User: What chemical problem does this site on acyl carrier protein pose for a 91-residue minibinder?

Target sequence: MSENIEQKIIAPSVDTLKNDDVKALDRAKIEQKIIQIVAETLRIDETKISLGSKFGDDLAADSLDLVELMMAIEEAFKCDIPDTETKKISTVADAVDYVTKHLNS

Starting design: GVIEEIRFELLLMAREELKKIAKEEGLSADEKRRIFREMRRSVKAIVRDYIRRNNIDDFTPELRDEIRRDLKREFERNAERSMRRLIRRIR

This is the structural model for those sequences.
Amino acid sequence: MSENIEQKIIAPSVDTLKNDDVKALDRAKIEQKIIQIVAETLRIDETKISLGSKFGDDLAADSLDLVELMMAIEEAFKCDIPDTETKKISTVADAVDYVTKHLNS
Amino acid sequence: GVIEEIRFELLLMAREELKKIAKEEGLSADEKRRIFREMRRSVKAIVRDYIRRNNIDDFTPELRDEIRRDLKREFERNAERSMRRLIRRIR
Repeated sequence: MSENIEQKIIAPSVDTLKNDDVKALDRAKIEQKIIQIVAETLRIDETKISLGSKFGDDLAADSLDLVELMMAIEEAFKCDIPDTETKKISTVADAVDYVTKHLNS
Repeated sequence: GVIEEIRFELLLMAREELKKIAKEEGLSADEKRRIFREMRRSVKAIVRDYIRRNNIDDFTPELRDEIRRDLKREFERNAERSMRRLIRRIR
């Protein structure tokens, strides 16, 4: 019999975790994680990245960088970003909005 | 330009094919990333080689469409085999 797999990150009770607490943490966590991914992929300082930053104009990402960014985001959040949506994502906020929408649906 | 647009489209196709194969093969995040970097290099080479072997120096609208079609077909024909070869190499 396998041990409780949450013994590493045990909260007081798994059954008492509410969707409201998870949703609030998810948004803030999503923002921070996406900023980290952008900083790592583009090799820029996190302090230079804001939600309004445009990947191309403000962060100097080329089109191949954008595809790599979207792939890294998909992997981190276990979500799918279709090509049609990839073409529409131009700012950091766009990426956050997409992930938030598709993790909560 | 035209070259960048075609590279972008091919790399999007590569990402979609890799997602499919990664699910079939159970690829880890690191394996997917390694294969994608190799595909990024391959896309650049495919476009460069096409331009060179056809002596293309002027991009009319008709030529742009032809290049796009030819390279997409070449990619579709070869991408799965190339990715499976890469998977065997890293495993």

Model: The site is a mostly helical surface where exposed hydrophobic side chains, L64, V67 and M71, lie among acidic ones such as D62, E68, E74, E75 and D83. A binder has to cover the greasy patch while accommodating the negative charge around it. All the structures and outcomes here are model predictions, untested by experiment.

User: The first round substitutes L11->K in the binder's first helix. What happens?

Model: It is a large predicted loss, so the starting design stays. Leucine rests against target L64 and V67, while the lysine variant has no reliable bound pose. Burying a charge against hydrocarbon is the likely cost.

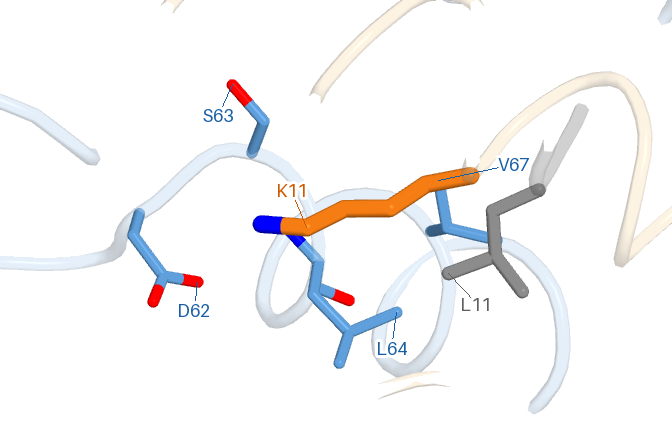
L11->K near target D62, S63, L64 and V67, with the old side chain gray, the new one orange and target residues blue. Each close-up shows one of several predicted models, with close polar atoms joined by dashes; the discussion ignores those that don't recur across predictions.

User: What about A29->P in the second helix?

Model: Predicted binding is essentially unchanged, and alanine stays. Both residues lie against target E75. Proline often disrupts helices, but this position seems to tolerate it.

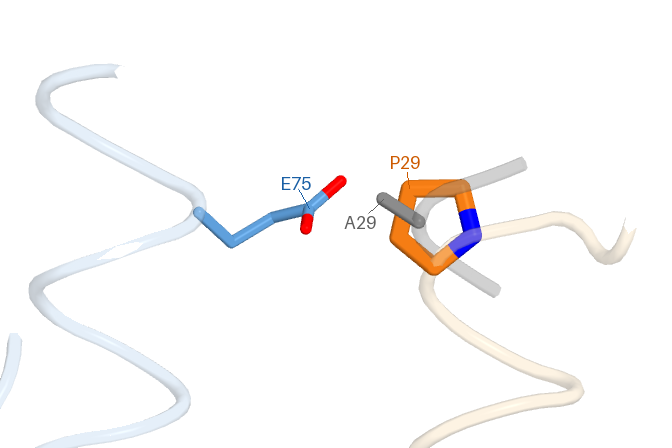
A29->P beside target E75.

User: And R33->K, a turn further along?

Model: This is a better predicted binder and becomes the best design so far. Arginine only grazes target M71, whereas lysine forms a salt bridge with target E40. Both are positive, so the gain probably comes from where the charge sits.

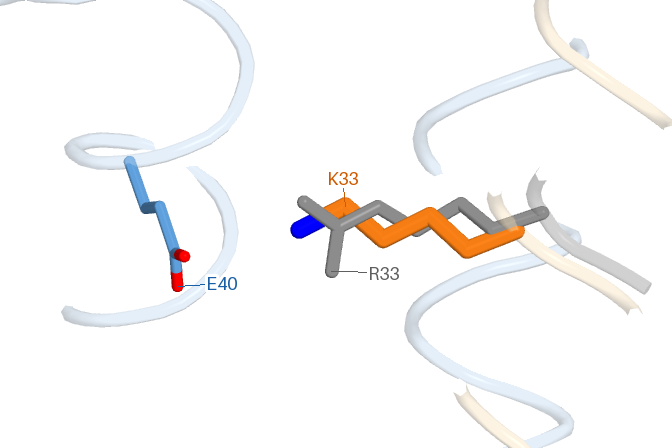
R33->K with target E40.

User: How do E4->Y, F8->T and A29->Y fare together?

Model: They are expected to reduce affinity, and none is kept. Binder position 4 loses its hydrogen bond to target S63. T8 makes its own bond to that serine but gives up phenylalanine's contacts with target V67 and K87. Y29 adds target A72 to its E75 contact, while binder R15 leaves target M71. Reduced hydrophobic coverage may matter, but the substitutions cannot be judged separately.

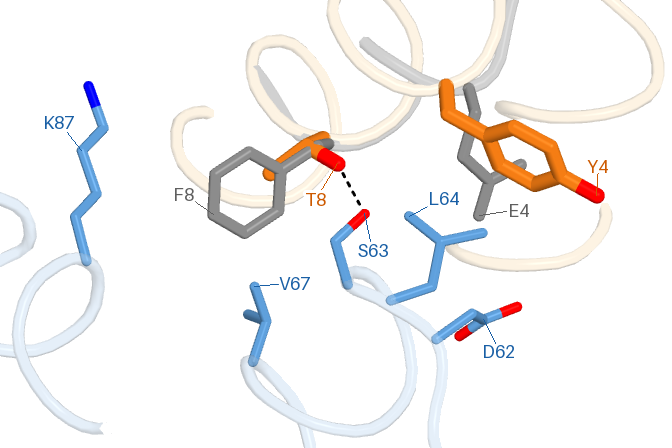
F8->T and E4->Y near target D62, S63, V67 and K87.

User: What does L11->F do?

Model: It gives a poorer predicted binder, so leucine remains. The ring still touches target L64 and V67, but binder E4 loses its hydrogen bond to target S63. The extra bulk may nudge the helix out of place.

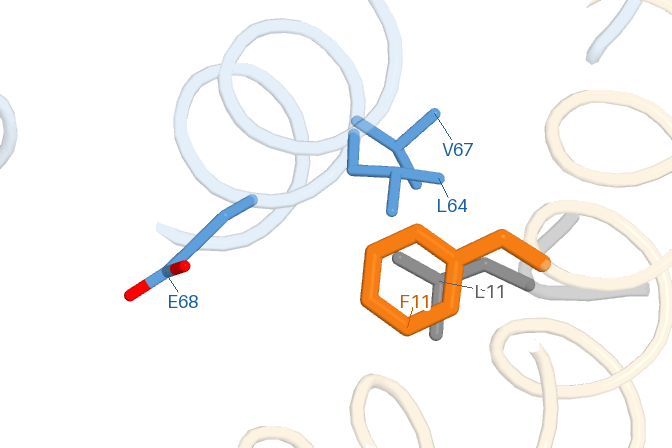
L11->F with target L64, V67 and E68.

User: And L11->D at the same position?

Model: That is predicted to diminish binding sharply and is dropped. Leucine's packing on target L64 and V67 gives way to no dependable pose. With lysine faring similarly, this spot appears to reject charge of either sign.

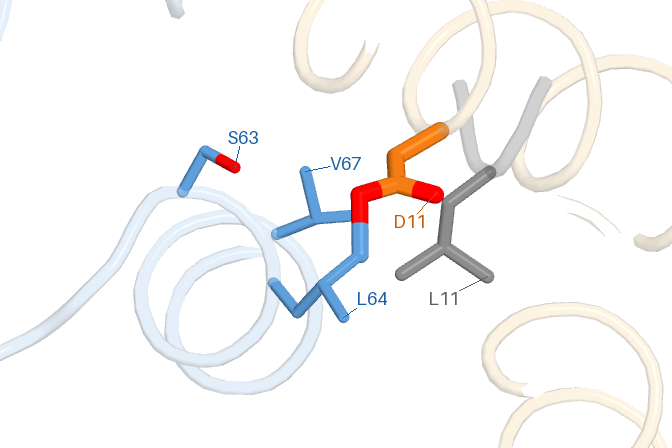
L11->D near target S63, L64 and V67.

User: What comes of E4->T, early in the first helix?

Model: The variant is predicted to bind more weakly and is set aside. Glutamate hydrogen-bonds to target S63 despite lying near the negative D62. Threonine removes that repulsion but hardly reaches the serine, and binder E16 now approaches the like-charged target E74. The lost hydrogen bond plausibly outweighs the relief.

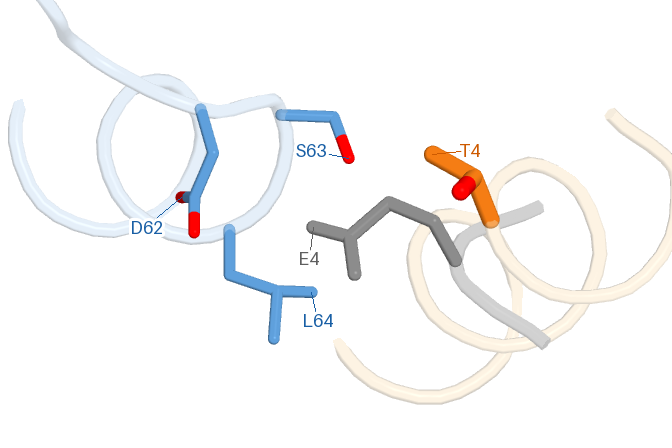
E4->T near target D62, S63 and L64.

User: How about E16->I, further down that helix?

Model: It makes no appreciable difference to predicted affinity, so glutamate stays. E16 sits near the like-charged target D83, and isoleucine makes no lasting contact. That repulsion seems to cost little.

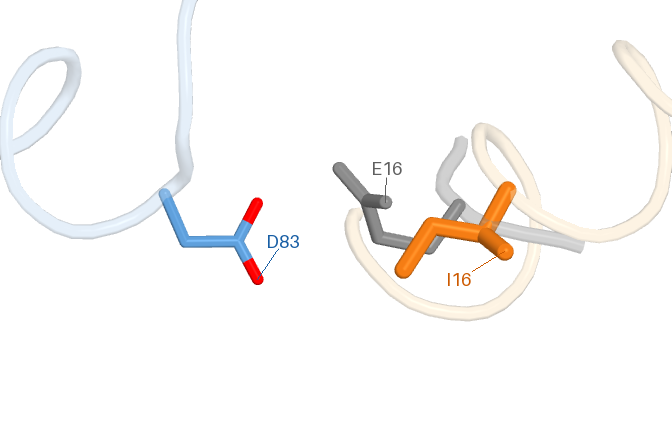
E16->I near target D83.

User: What does K32->H do in the second helix?

Model: It is expected to reduce affinity severely and is discarded. Lysine forms a salt bridge with target E75, and with histidine the complex cannot be modelled convincingly. Shorter and mostly uncharged, histidine is probably a poor partner for that carboxylate.

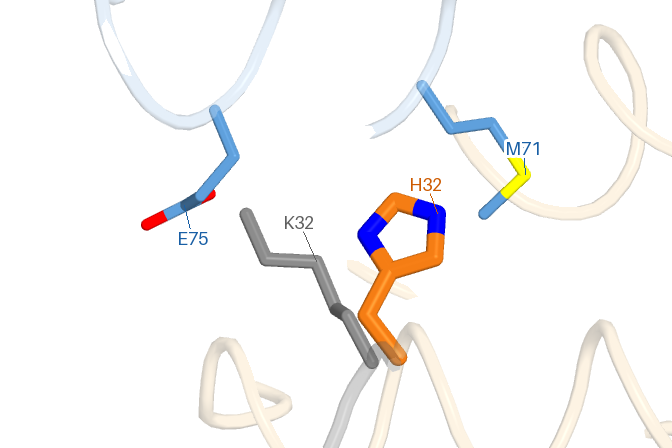
K32->H near target M71 and E75.

User: And R15->H in the first helix?

Model: Predicted binding holds level, and arginine stays. R15 lies on target V67 and M71, forms a salt bridge with D83, and hydrogen-bonds to T86 and the backbone of I81. Histidine keeps the hydrophobic contacts and bonds to target E74 instead, while binder K19 takes over the I81 backbone. These replacements may offset the losses.

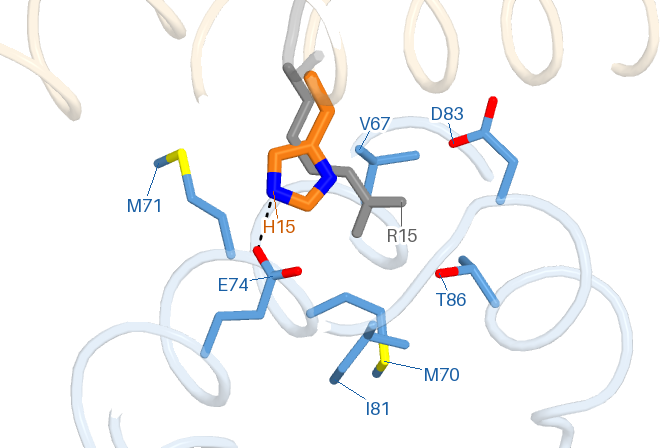
R15->H among target V67, M71, E74, I81, D83 and T86.

User: What follows from F8->Y alone?

Model: Neither a gain nor a loss is predicted, so phenylalanine remains. Tyrosine keeps the contacts with target S63 and V67 but not K87. Binder R15 loses its bond to target T86, and binder R37 settles against target E68, near the like-charged R43. Either ring seems to cover the patch adequately.

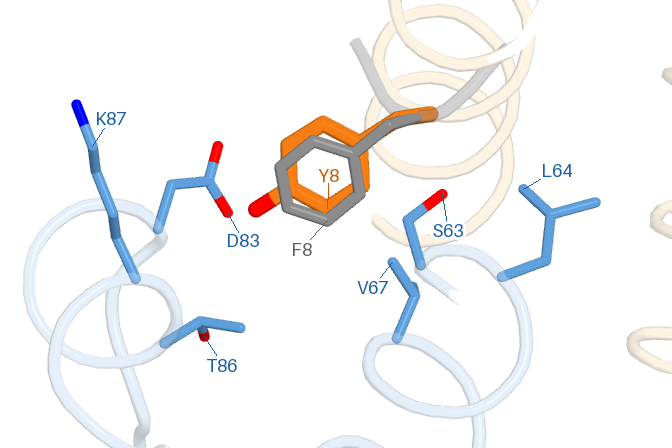
F8->Y near target S63, V67, T86 and K87.

User: Now E4->R, R15->S and F36->A together, across both helices?

Model: The set is a far poorer predicted binder and is not kept. No trustworthy pose emerges. It replaces the glutamate bonded to target S63, the arginine bridging to target D83, and the ring covering target V67, E68 and M71. Shrinking side chains over the hydrophobic patch could explain it, though no single substitution can be blamed.

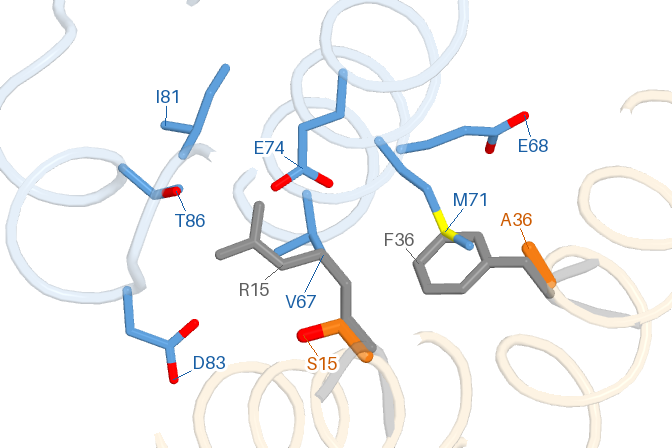
R15->S and F36->A, laid onto the earlier design's pose, near target V67, E68, M71 and D83.

User: What about K33->H in the second helix?

Model: It is a predicted loss, and lysine stays. The salt bridge to target E40 disappears, histidine only brushes target M71, and binder A29 leaves target E75. Like the original arginine, histidine misses E40, which suggests that this pairing is lysine's advantage.

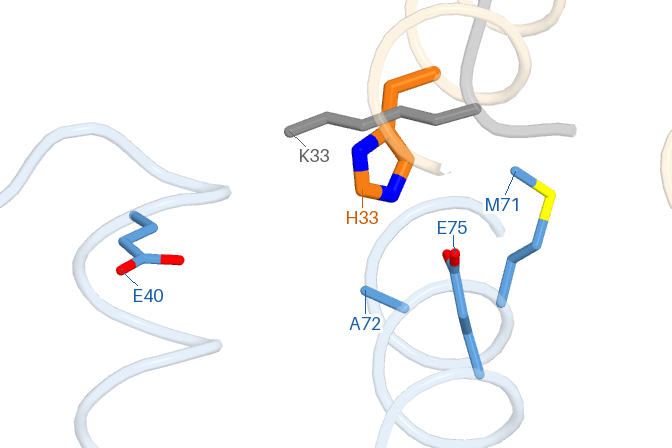
K33->H near target E40, M71 and E75.

User: How does K19->N fare in the first helix?

Model: Binding is predicted to weaken, so lysine is retained. It forms salt bridges with target E74 and D80, whereas asparagine scarcely meets E74. Reaching those acids probably takes a long, positive side chain.

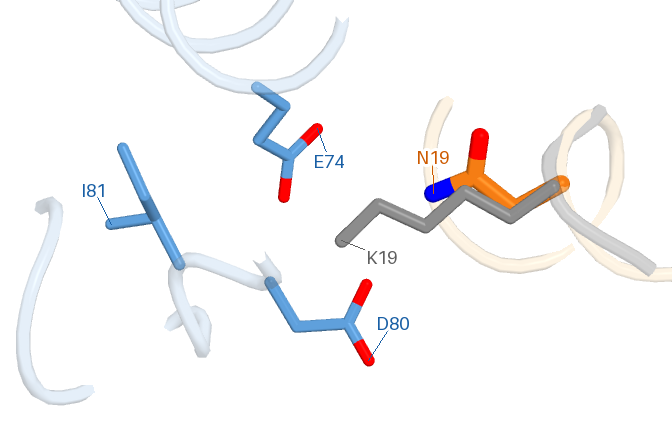
K19->N near target E74, D80 and I81.

User: And the combination of F8->Y, K32->T and R40->L?

Model: It is predicted to diminish binding greatly and is dropped. There is no credible pose. Binder K32 can no longer pair with target E75, nor binder R40 with target D62, D65 and E68. Since F8->Y alone is neutral, suspicion falls on the lost charges, without separating them.

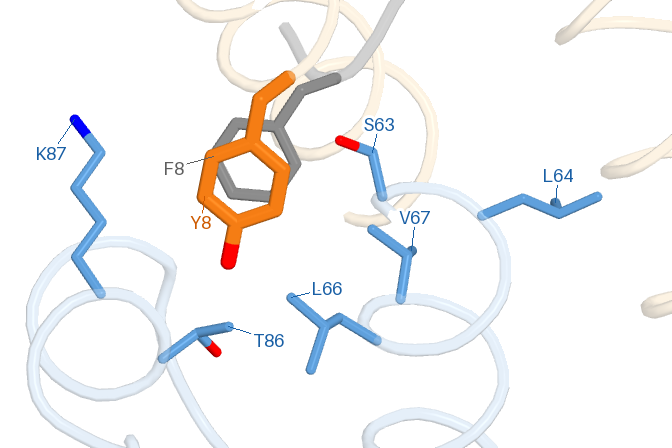
F8->Y near target S63, L66, V67 and K87.

User: What does R15->K do?

Model: This variant is predicted to bind more tightly and becomes the best design so far. Lysine keeps arginine's contacts with target V67, M71 and the I81 backbone, but trades D83 and T86 for a salt bridge with E74. Binder K19 also packs against that glutamate, although binder E16 comes near it too. Histidine's hydrogen bond to E74 only breaks even, so a charged pairing may be what helps.

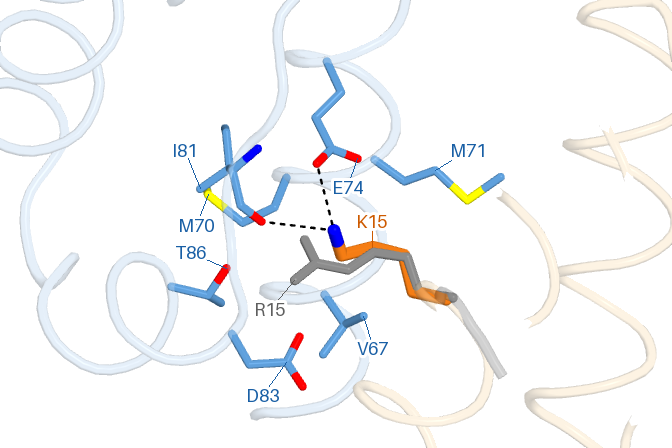
R15->K among target V67, M71, E74, I81 and D83.

User: What about E4->Q and L11->G, with R68->L in the binder's third helix?

Model: Together they are expected to enhance affinity, and all are carried forward. Q4 keeps the hydrogen bond from its own backbone to target S63 and adds bonds to the serine's side chain and backbone. G11 has only a faint hold on target L64 and V67, but binder V43 now packs on L64. Binder E9 gains a salt bridge with target K87, and binder E16 moves away from target E74. Binder position 68 has no steady contact before or after. Glycine may let the helices settle differently, but no substitution can claim the credit alone.

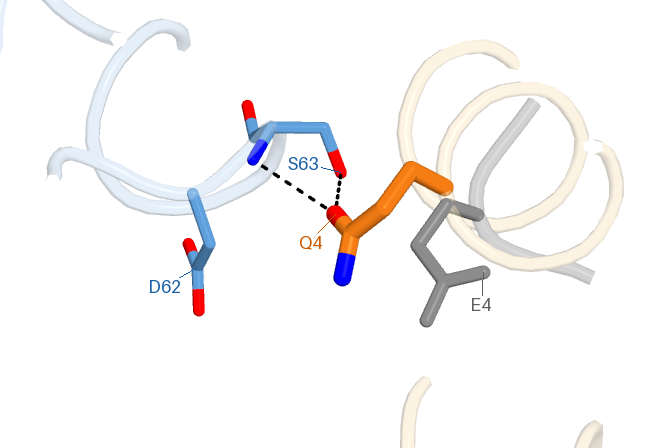
E4->Q near target D62 and S63.

User: And E16->I, F36->L and R40->I together?

Model: Predicted affinity stays about where it is, so none is adopted. I16 sheds the repulsion with target D83 and hardly touches it. L36 keeps target E68 and M71 but loses V67. I40 still lies on target L64 but gives up the salt bridges to D62, D65 and E68, while binder K32 gains contact with target M71. The contacts do not explain why so much can go at no net cost.

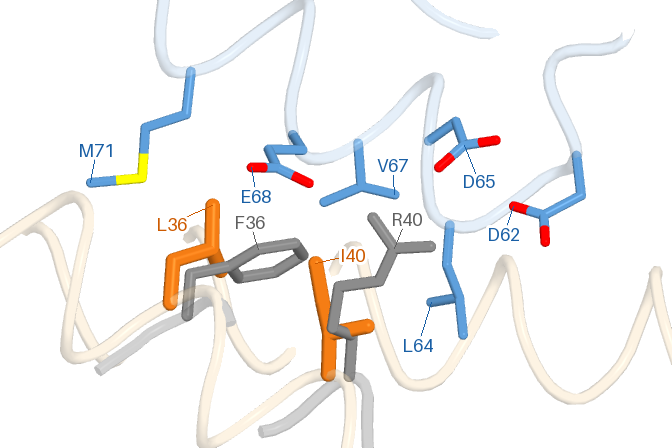
F36->L and R40->I near target D62, L64, D65, V67, E68 and M71.

User: Which design comes out best overall?

Model: The one carrying E4->Q, L11->G, R15->K, R33->K and R68->L. It is a far better predicted binder than the start, with a confidently modelled interface.

Final design: GVIQEIRFELGLMAKEELKKIAKEEGLSADEKKRIFREMRRSVKAIVRDYIRRNNIDDFTPELRDEILRDLKREFERNAERSMRRLIRRIR

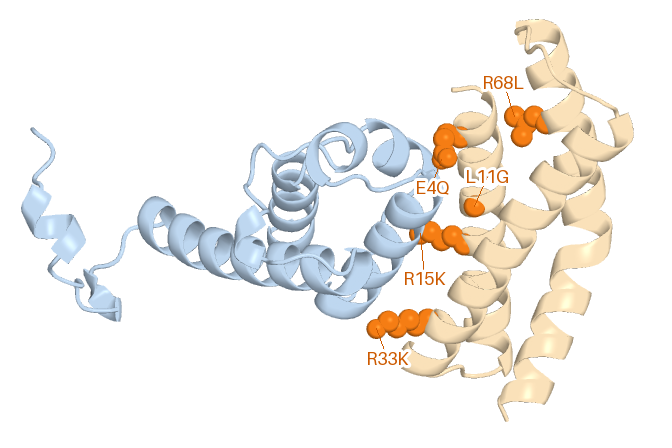
The final complex, with the target pale blue, the binder pale orange and side chains that differ from the start as orange spheres.

User: So what does this target want from a binder?

Model: The predictions favor a hydrophobic center ringed by well-placed positive charges. Binder F8, L12, F36 and V43 cover the patch formed by target L64, V67 and M71, with tyrosine tolerated at position 8. Lysines at binder positions 15, 19, 32 and 33 carry the rim: K15 pairs with target E74, K19 with E74 and D80, K32 with E75, and K33 with E40. Binder position 4 appears to suit a side chain long enough to hydrogen-bond to target S63, such as glutamine.

Binder positions 16 and 29 look more forgiving, and R40's salt bridges prove dispensable in one combination. The predictions argue against charge or an aromatic ring at binder position 11, threonine at 4, and shorter, largely neutral replacements for the lysines at 19, 32 and 33.